# Engineering a nanobody against a Roseovarius gene transfer agent protein

The target is a gene transfer agent protein from Roseovarius, possibly a single domain of it.

Target sequence: MNISDVMARLAAEVPELGGRIDGGRAFVDLIRSKKLPAQSVAAYVFPSGIQGGRPDAASGVFSQMLTHRTSVVIFAQSFDRTGAASLDKIDQFLMRVVRALAGWAPGDEVGVFRFERGQLMSSGAGVLAYQLDFSIDDQLRILS

Starting nanobody, numbered sequentially like the target: EVQLVESGGGLVQAGGSLRLSCVASGIIIRNHIMAWYRQPPGNERDWVATIVGEFIAYADSVKGRFTVSRDNAKNTLYLQMNSLEPEDTATYYCWDFLKDIWGQGTLVTVSS

Backbone model:
Amino acid sequence: MNISDVMARLAAEVPELGGRIDGGRAFVDLIRSKKLPAQSVAAYVFPSGIQGGRPDAASGVFSQMLTHRTSVVIFAQSFDRTGAASLDKIDQFLMRVVRALAGWAPGDEVGVFRFERGQLMSSGAGVLAYQLDFSIDDQLRILS
Amino acid sequence: EVQLVESGGGLVQAGGSLRLSCVASGIIIRNHIMAWYRQPPGNERDWVATIVGEFIAYADSVKGRFTVSRDNAKNTLYLQMNSLEPEDTATYYCWDFLKDIWGQGTLVTVSS
Repeated sequence: MNISDVMARLAAEVPELGGRIDGGRAFVDLIRSKKLPAQSVAAYVFPSGIQGGRPDAASGVFSQMLTHRTSVVIFAQSFDRTGAASLDKIDQFLMRVVRALAGWAPGDEVGVFRFERGQLMSSGAGVLAYQLDFSIDDQLRILS
Repeated sequence: EVQLVESGGGLVQAGGSLRLSCVASGIIIRNHIMAWYRQPPGNERDWVATIVGEFIAYADSVKGRFTVSRDNAKNTLYLQMNSLEPEDTATYYCWDFLKDIWGQGTLVTVSS
């Protein structure tokens, strides 16, 4: 599973993003440049961890469940030039993002994404940053 | 009032190590997009690292030598700096991206 599949899914399922979906490198570049996204909403998708489960080697084949975490950071302007409408829409927008990924199987050999948590990461200068965390299980197998 | 206070700077010989701290008040740092920057003498501030939740990214010049960590109970961000070089000499700042708030900085001097 790769991040570009997640970005493509979001582009297809959340048209309000309008293709303003980028990866972890672009997210880092945004922070390095000290700039906020110019658009009213933007999404940044990146891998945010891998958790190993209990290993099993009893059959002469090493196997272990791996949980892959993926984060989607949403920047949304909480304030347009009129000051009102963008806040009312943020909850609906976040739920469309959640519904686009939760329960989705990116491939035949992997499980489905689970929604784990949503967190307001911070606010300032009329901008909200929300982090939505998802996970998906995959099996690591090593033949001996 | 939001405040960021860096500490742990000092004079160290090349090859040495230092750990910087950034203690935050008025915010809960695990819920914020935080970064380390450094300003070499006579130069502009350069990005060093970013932390967002569990995601951490580093500048190419410090990868493998610097490690960012966070202690949520102490509301403190750390920068562990190993294998220091004279080029790492700078004032180091922590920064809250959306609040646009900087600490006052802590000076690191690496002698040859």

All structures here, and all gains, losses and neutral effects, are computational estimates rather than measurements.

## Trial 1: CDR3

The Leu98→Val variant shows far poorer predicted binding than the starting nanobody. Leu98 rests against target Ser122, Ser123, Val127 and Ala129, whereas the variant cannot be placed reliably on the target. Valine is shorter and branches closer to the backbone, so it probably fills this site poorly. The starting sequence remains the working design.

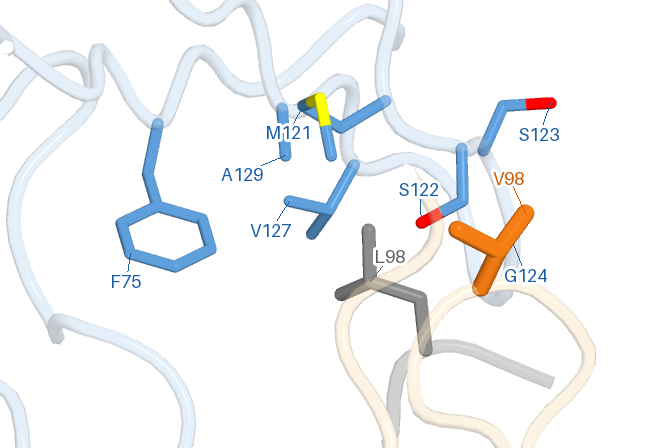
Leu98→Val laid onto the earlier complex near target Ser122, Ser123, Val127 and Ala129, with the old side chain gray, the new one orange and target residues blue. These views use one predicted model apiece and draw its polar contacts as dashes; some don't hold up in repeat predictions, and the text doesn't count them.

## Trial 2: CDR1

Engineered into the working design, Ile29→Leu + Asn31→Thr + His32→Arg loosens predicted binding. Position 29 makes no lasting contact either way. Asn31 lies against target Gln119, but threonine only grazes target Gln131. Arg32 loses both the backbone hydrogen bond that His32 makes to target Met121 and its contact with target Ser122. Weaker anchoring of CDR1 may explain the decline, and the set is discarded.

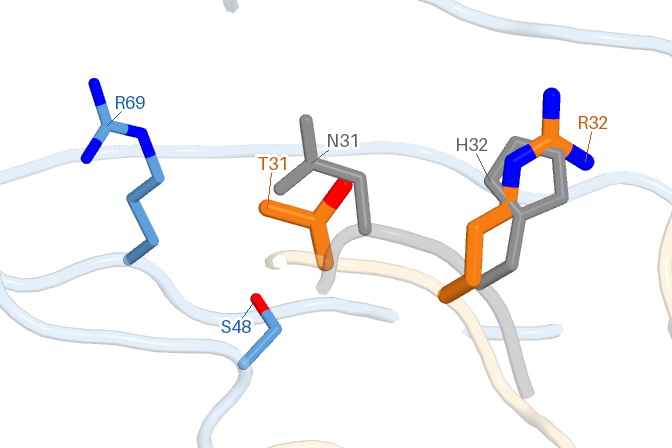
Asn31→Thr + His32→Arg near target Ser48 and Arg69, with the old binder laid onto the new complex.

## Trial 3: CDR2

On this prediction, Val52→Leu + Ile56→Ala would make binding weaker. Val52 touches target Phe27, and the longer leucine also reaches target Phe46, Val73 and Met121. Position 56 stays clear of the target. Meanwhile, the backbone hydrogen bond from binder His32 to target Met121 disappears, suggesting that the added packing comes at CDR1's expense. Neither mutation is kept.

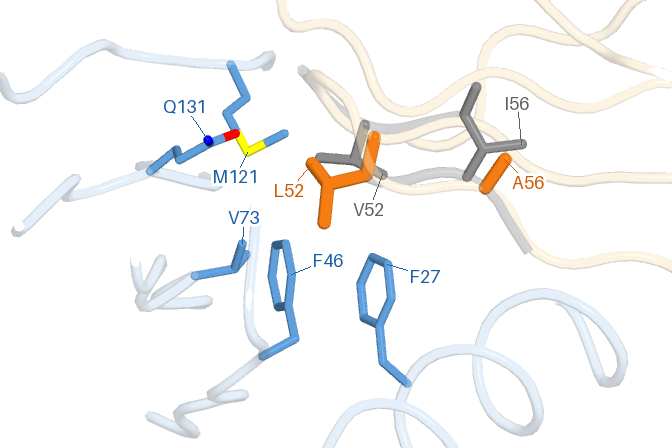
Val52→Leu + Ile56→Ala with target Phe27, Phe46, Val73, Met121 and Gln131.

## Trial 4: CDR2

The Ala57→Met variant shows essentially unchanged predicted binding. Methionine keeps alanine's contact with target Val28 and extends to target Arg25. Binder Tyr37, however, loses a hydrogen bond to the backbone of target Arg32 and its contact with target Lys34. Gains and losses may cancel, and Ala57 stays.

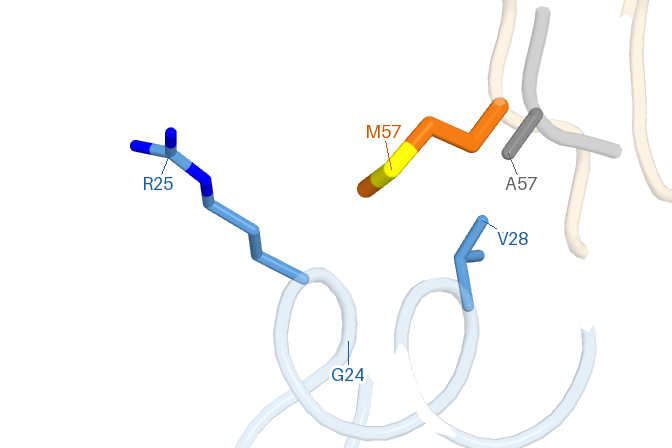
Ala57→Met beside target Gly24, Arg25 and Val28.

## Trial 5: CDR1

Introduced into the working design, Asn31→Tyr tightens predicted binding. Both side chains lie against target Gln119, so no new partner accounts for the gain. The broad aromatic ring may simply cover that surface better than a small amide does. Tyr31 joins the working design.

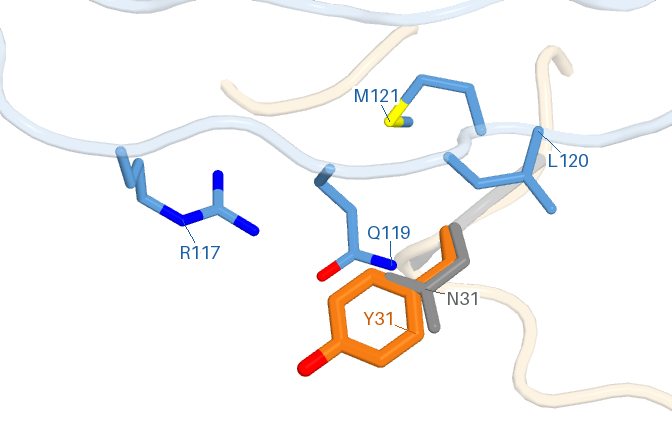
Asn31→Tyr beside target Arg117, Gln119, Leu120 and Met121.

## Trial 6: CDR1 and CDR2

By this estimate, Ile33→Tyr + Glu54→Leu would leave binding about the same. Ile33 contacts target Ile31 and Phe75. Tyrosine instead meets target Phe27, Phe46 and Val73 and hydrogen-bonds to target Ser71 and Gln131. Leu54 settles on target Pro47, whereas glutamate only brushes target Ser48.

The nanobody shifts, and its His32 loses the backbone bond to target Met121, perhaps offsetting the new contacts. The pair is not adopted.

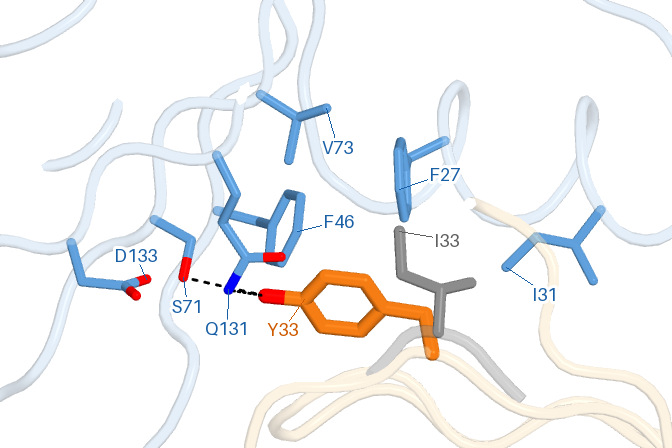
Ile33→Tyr among target Phe27, Ile31, Phe46, Ser71, Val73 and Gln131, with the old binder laid onto the new complex.

## Trial 7: All three CDRs

The Ile33→Tyr + Phe55→Leu + Phe97→Tyr variant shows better predicted binding. Tyr33 lies among target Phe27, Ile31, Val73 and Met121 and hydrogen-bonds to target Gln131. Position 55 moves from target Phe27, Val28 and Phe46 to target Gly24 and Pro47. Tyr97 keeps phenylalanine's contacts with target Ile31 and Lys34 and adds a hydrogen bond to the backbone of target Lys35.

The nanobody shifts here too. Its His32 loses the bond to target Met121, while its Tyr31 leaves target Gln119 and hydrogen-bonds to target Arg117. Tyrosine plausibly suits positions 33 and 97 because it combines nonpolar packing with a polar tip, but this trial cannot apportion the credit. All three mutations are carried forward.

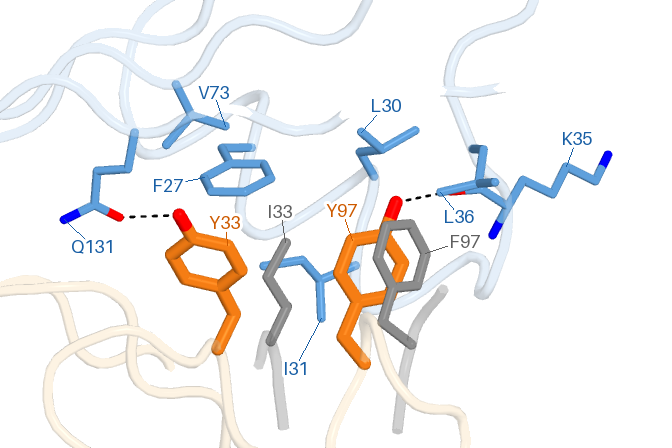
Phe97→Tyr + Ile33→Tyr with target Phe27, Ile31, Lys35, Val73 and Gln131.

## Trial 8: CDR1 and CDR2

Built into the working design, Tyr31→Lys + Gly53→Leu roughly preserves predicted binding. Lysine gives up tyrosine's packing and hydrogen bond with target Arg117 and only skims target Met121. Leucine rests on target Phe46 and Ser48, which glycine hardly reaches, although binder Glu54 loses its backbone bond to target Pro47. The added packing may compensate for the losses. The working design is unchanged.

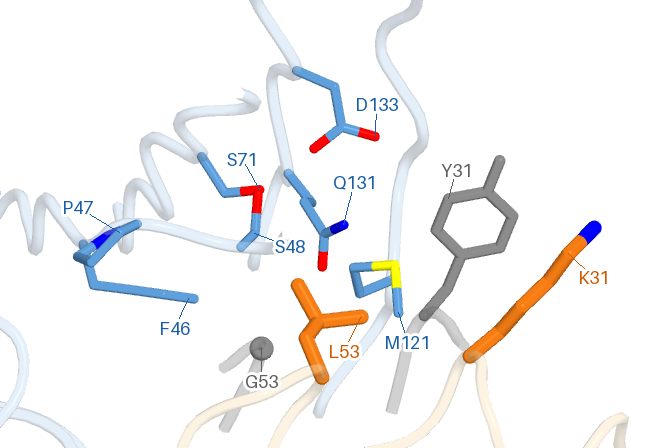
Tyr31→Lys + Gly53→Leu with target Phe46, Pro47, Ser48, Met121 and Gln131.

## Trial 9: All three CDRs

On this prediction, Tyr33→Leu + Glu54→Asn + Tyr97→Phe would make binding much weaker. No dependable complex emerges. The mutations remove the hydroxyls available to target Gln131 and the target Lys35 backbone, and they shorten the side chain lying along target Pro47, Ser48 and Gly49. Any of these could contribute, and all are dropped.

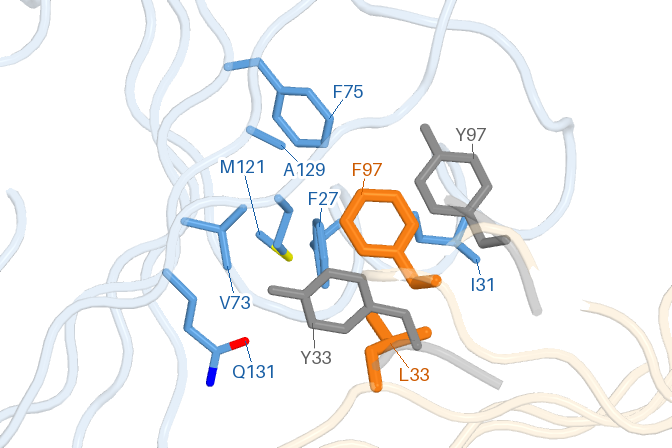
Tyr97→Phe + Tyr33→Leu with target Phe27, Ile31, Val73, Phe75 and Gln131.

## Trial 10: CDR3

The Trp95→Glu + Leu98→Val variant shows far poorer predicted binding. Its position on the target is uncertain. In the working design, Trp95 lies against target Lys34, and Leu98 against target Phe75, Met121, Ser122 and Ala129. Glutamate could in principle pair with the lysine, but it does not rescue a valine mutation that was already damaging in trial 1. Both are discarded.

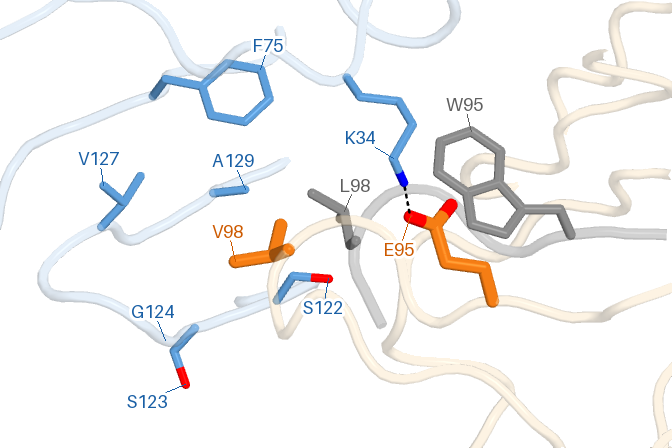
Leu98→Val + Trp95→Glu with target Lys34, Phe75, Ser122 and Ala129.

## Trial 11: CDR2 and CDR3

Engineered into the working design, Leu55→His + Leu98→Ile greatly loosens predicted binding. Histidine keeps leucine's contacts with target Gly24 and Pro47. Ile98 retains target Met121 but loses target Phe75, Ser122 and Ala129. Like valine, isoleucine branches at the β-carbon, which suggests that this site needs leucine's shape as well as its nonpolar character. Histidine may share the blame, and both leucines stay.

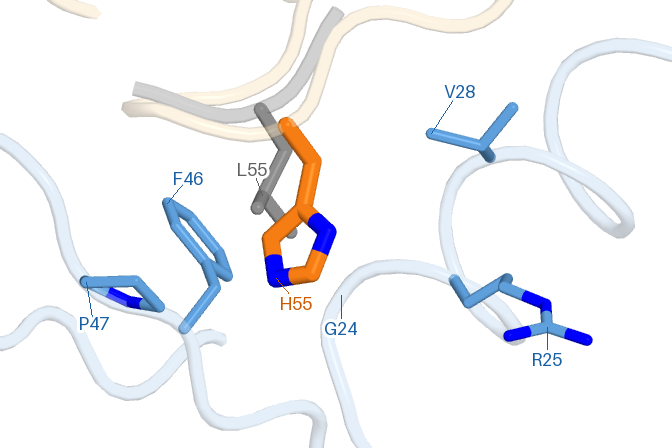
Leu55→His beside target Gly24, Val28, Phe46 and Pro47.

## Trial 12: CDR3

By this estimate, Tyr97→Phe would make binding weaker. Phenylalanine contacts target Phe27, Leu30, Ile31, Leu36 and Phe75, but leaves target Lys34 and Lys35 and cannot make the hydrogen bond to the latter's backbone. Only the hydroxyl has been removed, so this comparison supports its value even where a plain ring finds ample nonpolar company. Tyr97 is retained.

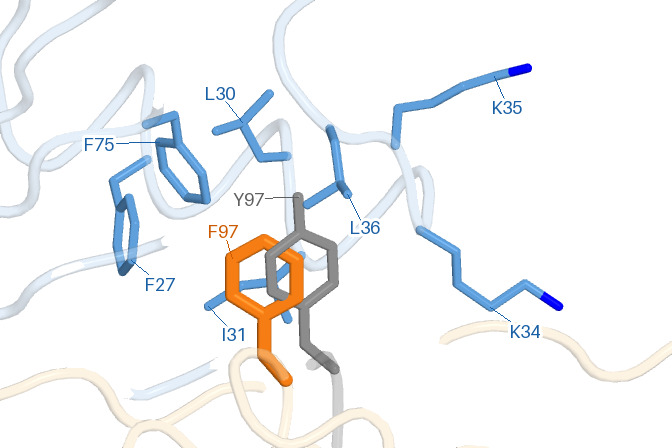
Tyr97→Phe among target Phe27, Leu30, Ile31, Lys34, Lys35, Leu36 and Phe75.

## Trial 13: CDR2 and CDR3

The Val52→Thr + Glu54→Ile + Leu98→Glu variant shows much poorer predicted binding. It has no well-defined placement. Threonine brings a hydroxyl to valine's site against target Phe27 and Phe46, and isoleucine adds a β-branch beside target Pro47. Glutamate puts a charge where leucine meets target Phe75 and Met121. Burying that charge is probably costly, although the effects cannot be separated. None is kept.

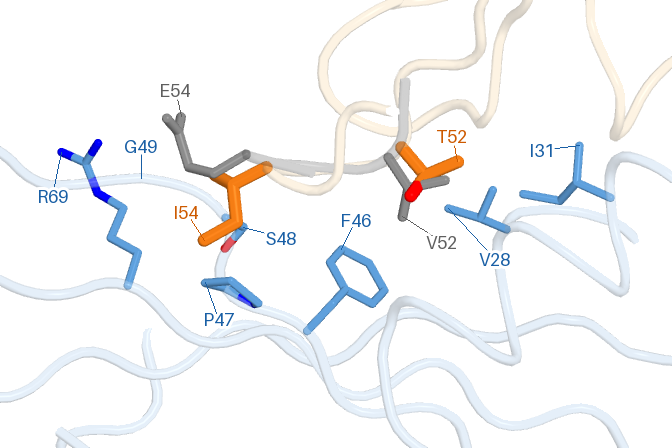
Glu54→Ile + Val52→Thr laid onto the earlier complex near target Phe46, Pro47, Ser48 and Gly49.

## Trial 14: CDR2

Introduced into the working design, Glu54→Leu + Ile56→Lys tightens predicted binding. Leu54 keeps glutamate's backbone hydrogen bond to target Pro47 and its packing along target Pro47, Ser48 and Gly49. Position 56 still makes no lasting contact. Elsewhere, binder Tyr31 gains target Gln119 and Gln131, and binder Tyr97 gains target Phe75.

Leucine may suit this uncharged stretch better than glutamate, while lysine suits exposure to solvent. However, the direct contacts do not explain the gain, and Leu54 was also part of the neutral pair in trial 6. Both mutations enter the working design.

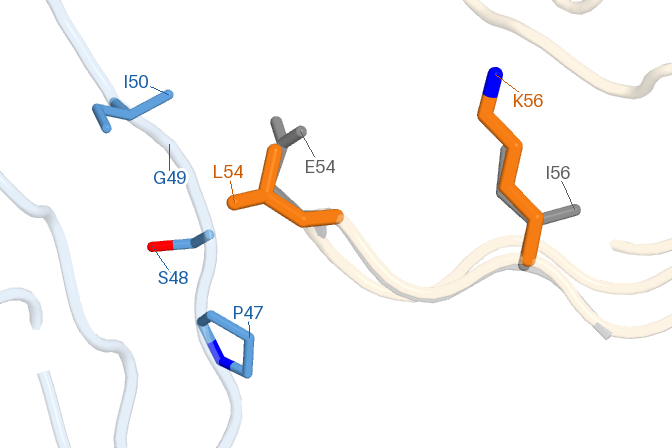
Glu54→Leu + Ile56→Lys beside target Pro47, Ser48, Gly49 and Ile50.

## Trial 15: CDR2 and CDR3

On this prediction, Gly53→Val + Trp95→Ile would make binding far weaker. Valine reaches target Phe46 and Ser48, as leucine did in trial 8. Ile95 keeps tryptophan's contact with target Lys34 but loses target Ile31, and binder Tyr31 parts from target Arg117, Met121 and Gln131. Losing the large ring is a plausible cause, though valine may also strain CDR2. The pair is discarded.

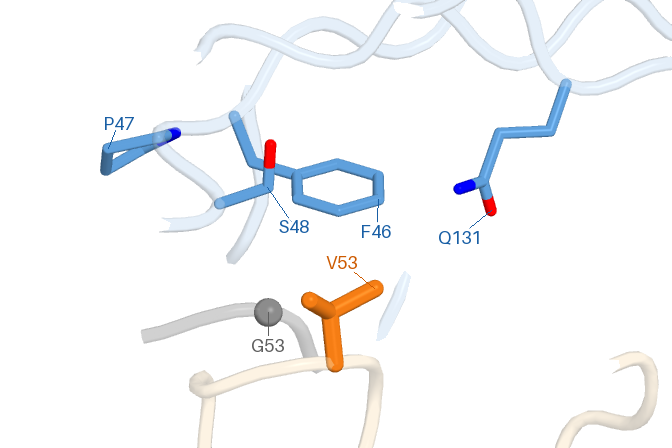
Gly53→Val beside target Phe46, Pro47, Ser48 and Gln131.

## Trial 16: All three CDRs

The Tyr33→His + Leu55→Ala + Tyr97→Val variant shows far poorer predicted binding. No reliable binding arrangement is found. Each side chain shrinks: the one against target Phe27 and Val73, the one over target Gly24 and Pro47, and the one spanning target Leu30, Lys35 and Phe75. Together they probably leave too much surface unfilled, and the working design stands.

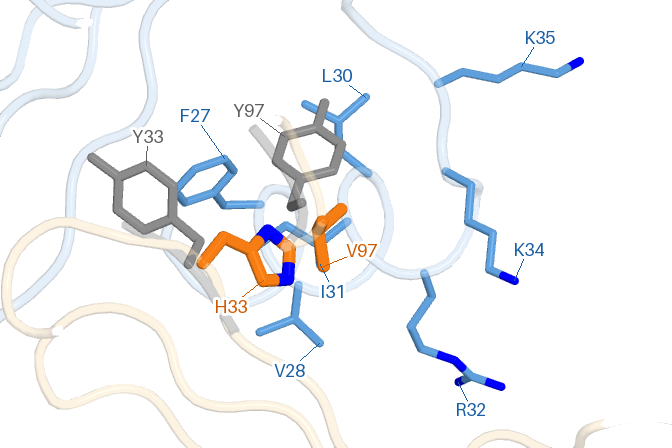
Tyr33→His + Tyr97→Val laid onto the earlier complex near target Phe27, Leu30, Ile31, Lys34 and Lys35.

## Trial 17: CDR3

Built into the working design, Trp95→Tyr greatly loosens predicted binding. Tryptophan's packing against target Ile31 and Lys34 gives way to a hydrogen bond with that lysine, which also forms a salt bridge with binder Asp100. Binder Tyr31 loses target Gln119 and Met121. The new polar contacts apparently cannot replace the broad indole ring, so Trp95 stays.

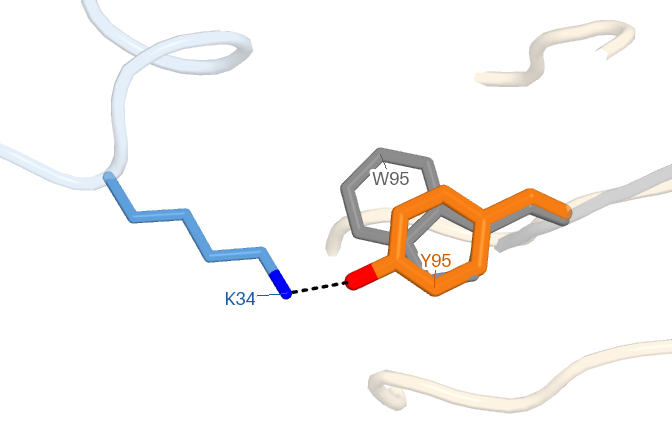
Trp95→Tyr beside target Lys34, with the old binder laid onto the new complex.

## The final design

The best design is that of trial 14, carrying Asn31→Tyr + Ile33→Tyr + Glu54→Leu + Phe55→Leu + Ile56→Lys + Phe97→Tyr. It is predicted to bind far better than the starting nanobody, and its interface is modelled with confidence.

Final sequence: EVQLVESGGGLVQAGGSLRLSCVASGIIIRYHYMAWYRQPPGNERDWVATIVGLLKAYADSVKGRFTVSRDNAKNTLYLQMNSLEPEDTATYYCWDYLKDIWGQGTLVTVSS

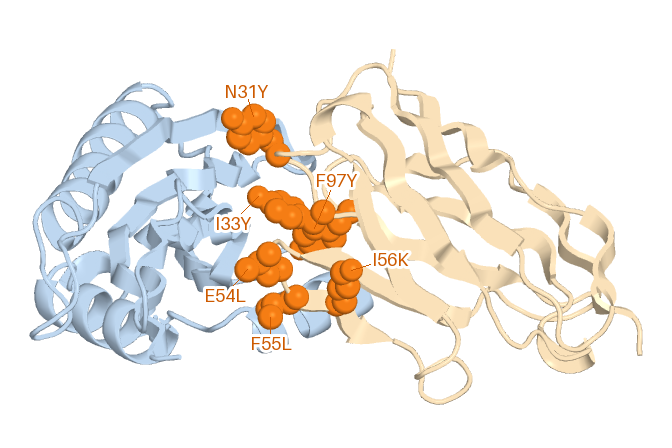
The final complex, with the target pale blue, the binder pale orange and the side chains that differ from the start as orange spheres.

## What the predictions favor

The predictions favor broad side chains over the target's nonpolar patch around Phe27, Ile31, Val73, Phe75 and Met121, with hydrogen bonds at its edges. In CDR3, Trp95 covers target Ile31 and Lys34, Tyr97 combines packing with a bond to the target Lys35 backbone, and Leu98 fits against target Phe75 and Met121. Single mutations support each of these choices.

In CDR1, tyrosine is preferred to asparagine at position 31, over target Arg117 and Gln119. Tyr33 fills the patch and bonds to target Gln131. CDR2 offers nonpolar side chains, with Val52 against target Phe27 and Phe46 and leucines 54 and 55 around target Pro47, while Lys56 stays off the interface. Support for Tyr33 and these CDR2 residues comes only from combined mutations.

The changes to avoid are a smaller residue at binder position 95, loss of the hydroxyl at 97, and β-branching or probably charge at 98. An added contact is not enough in itself, since several variants gain one and still lose predicted affinity.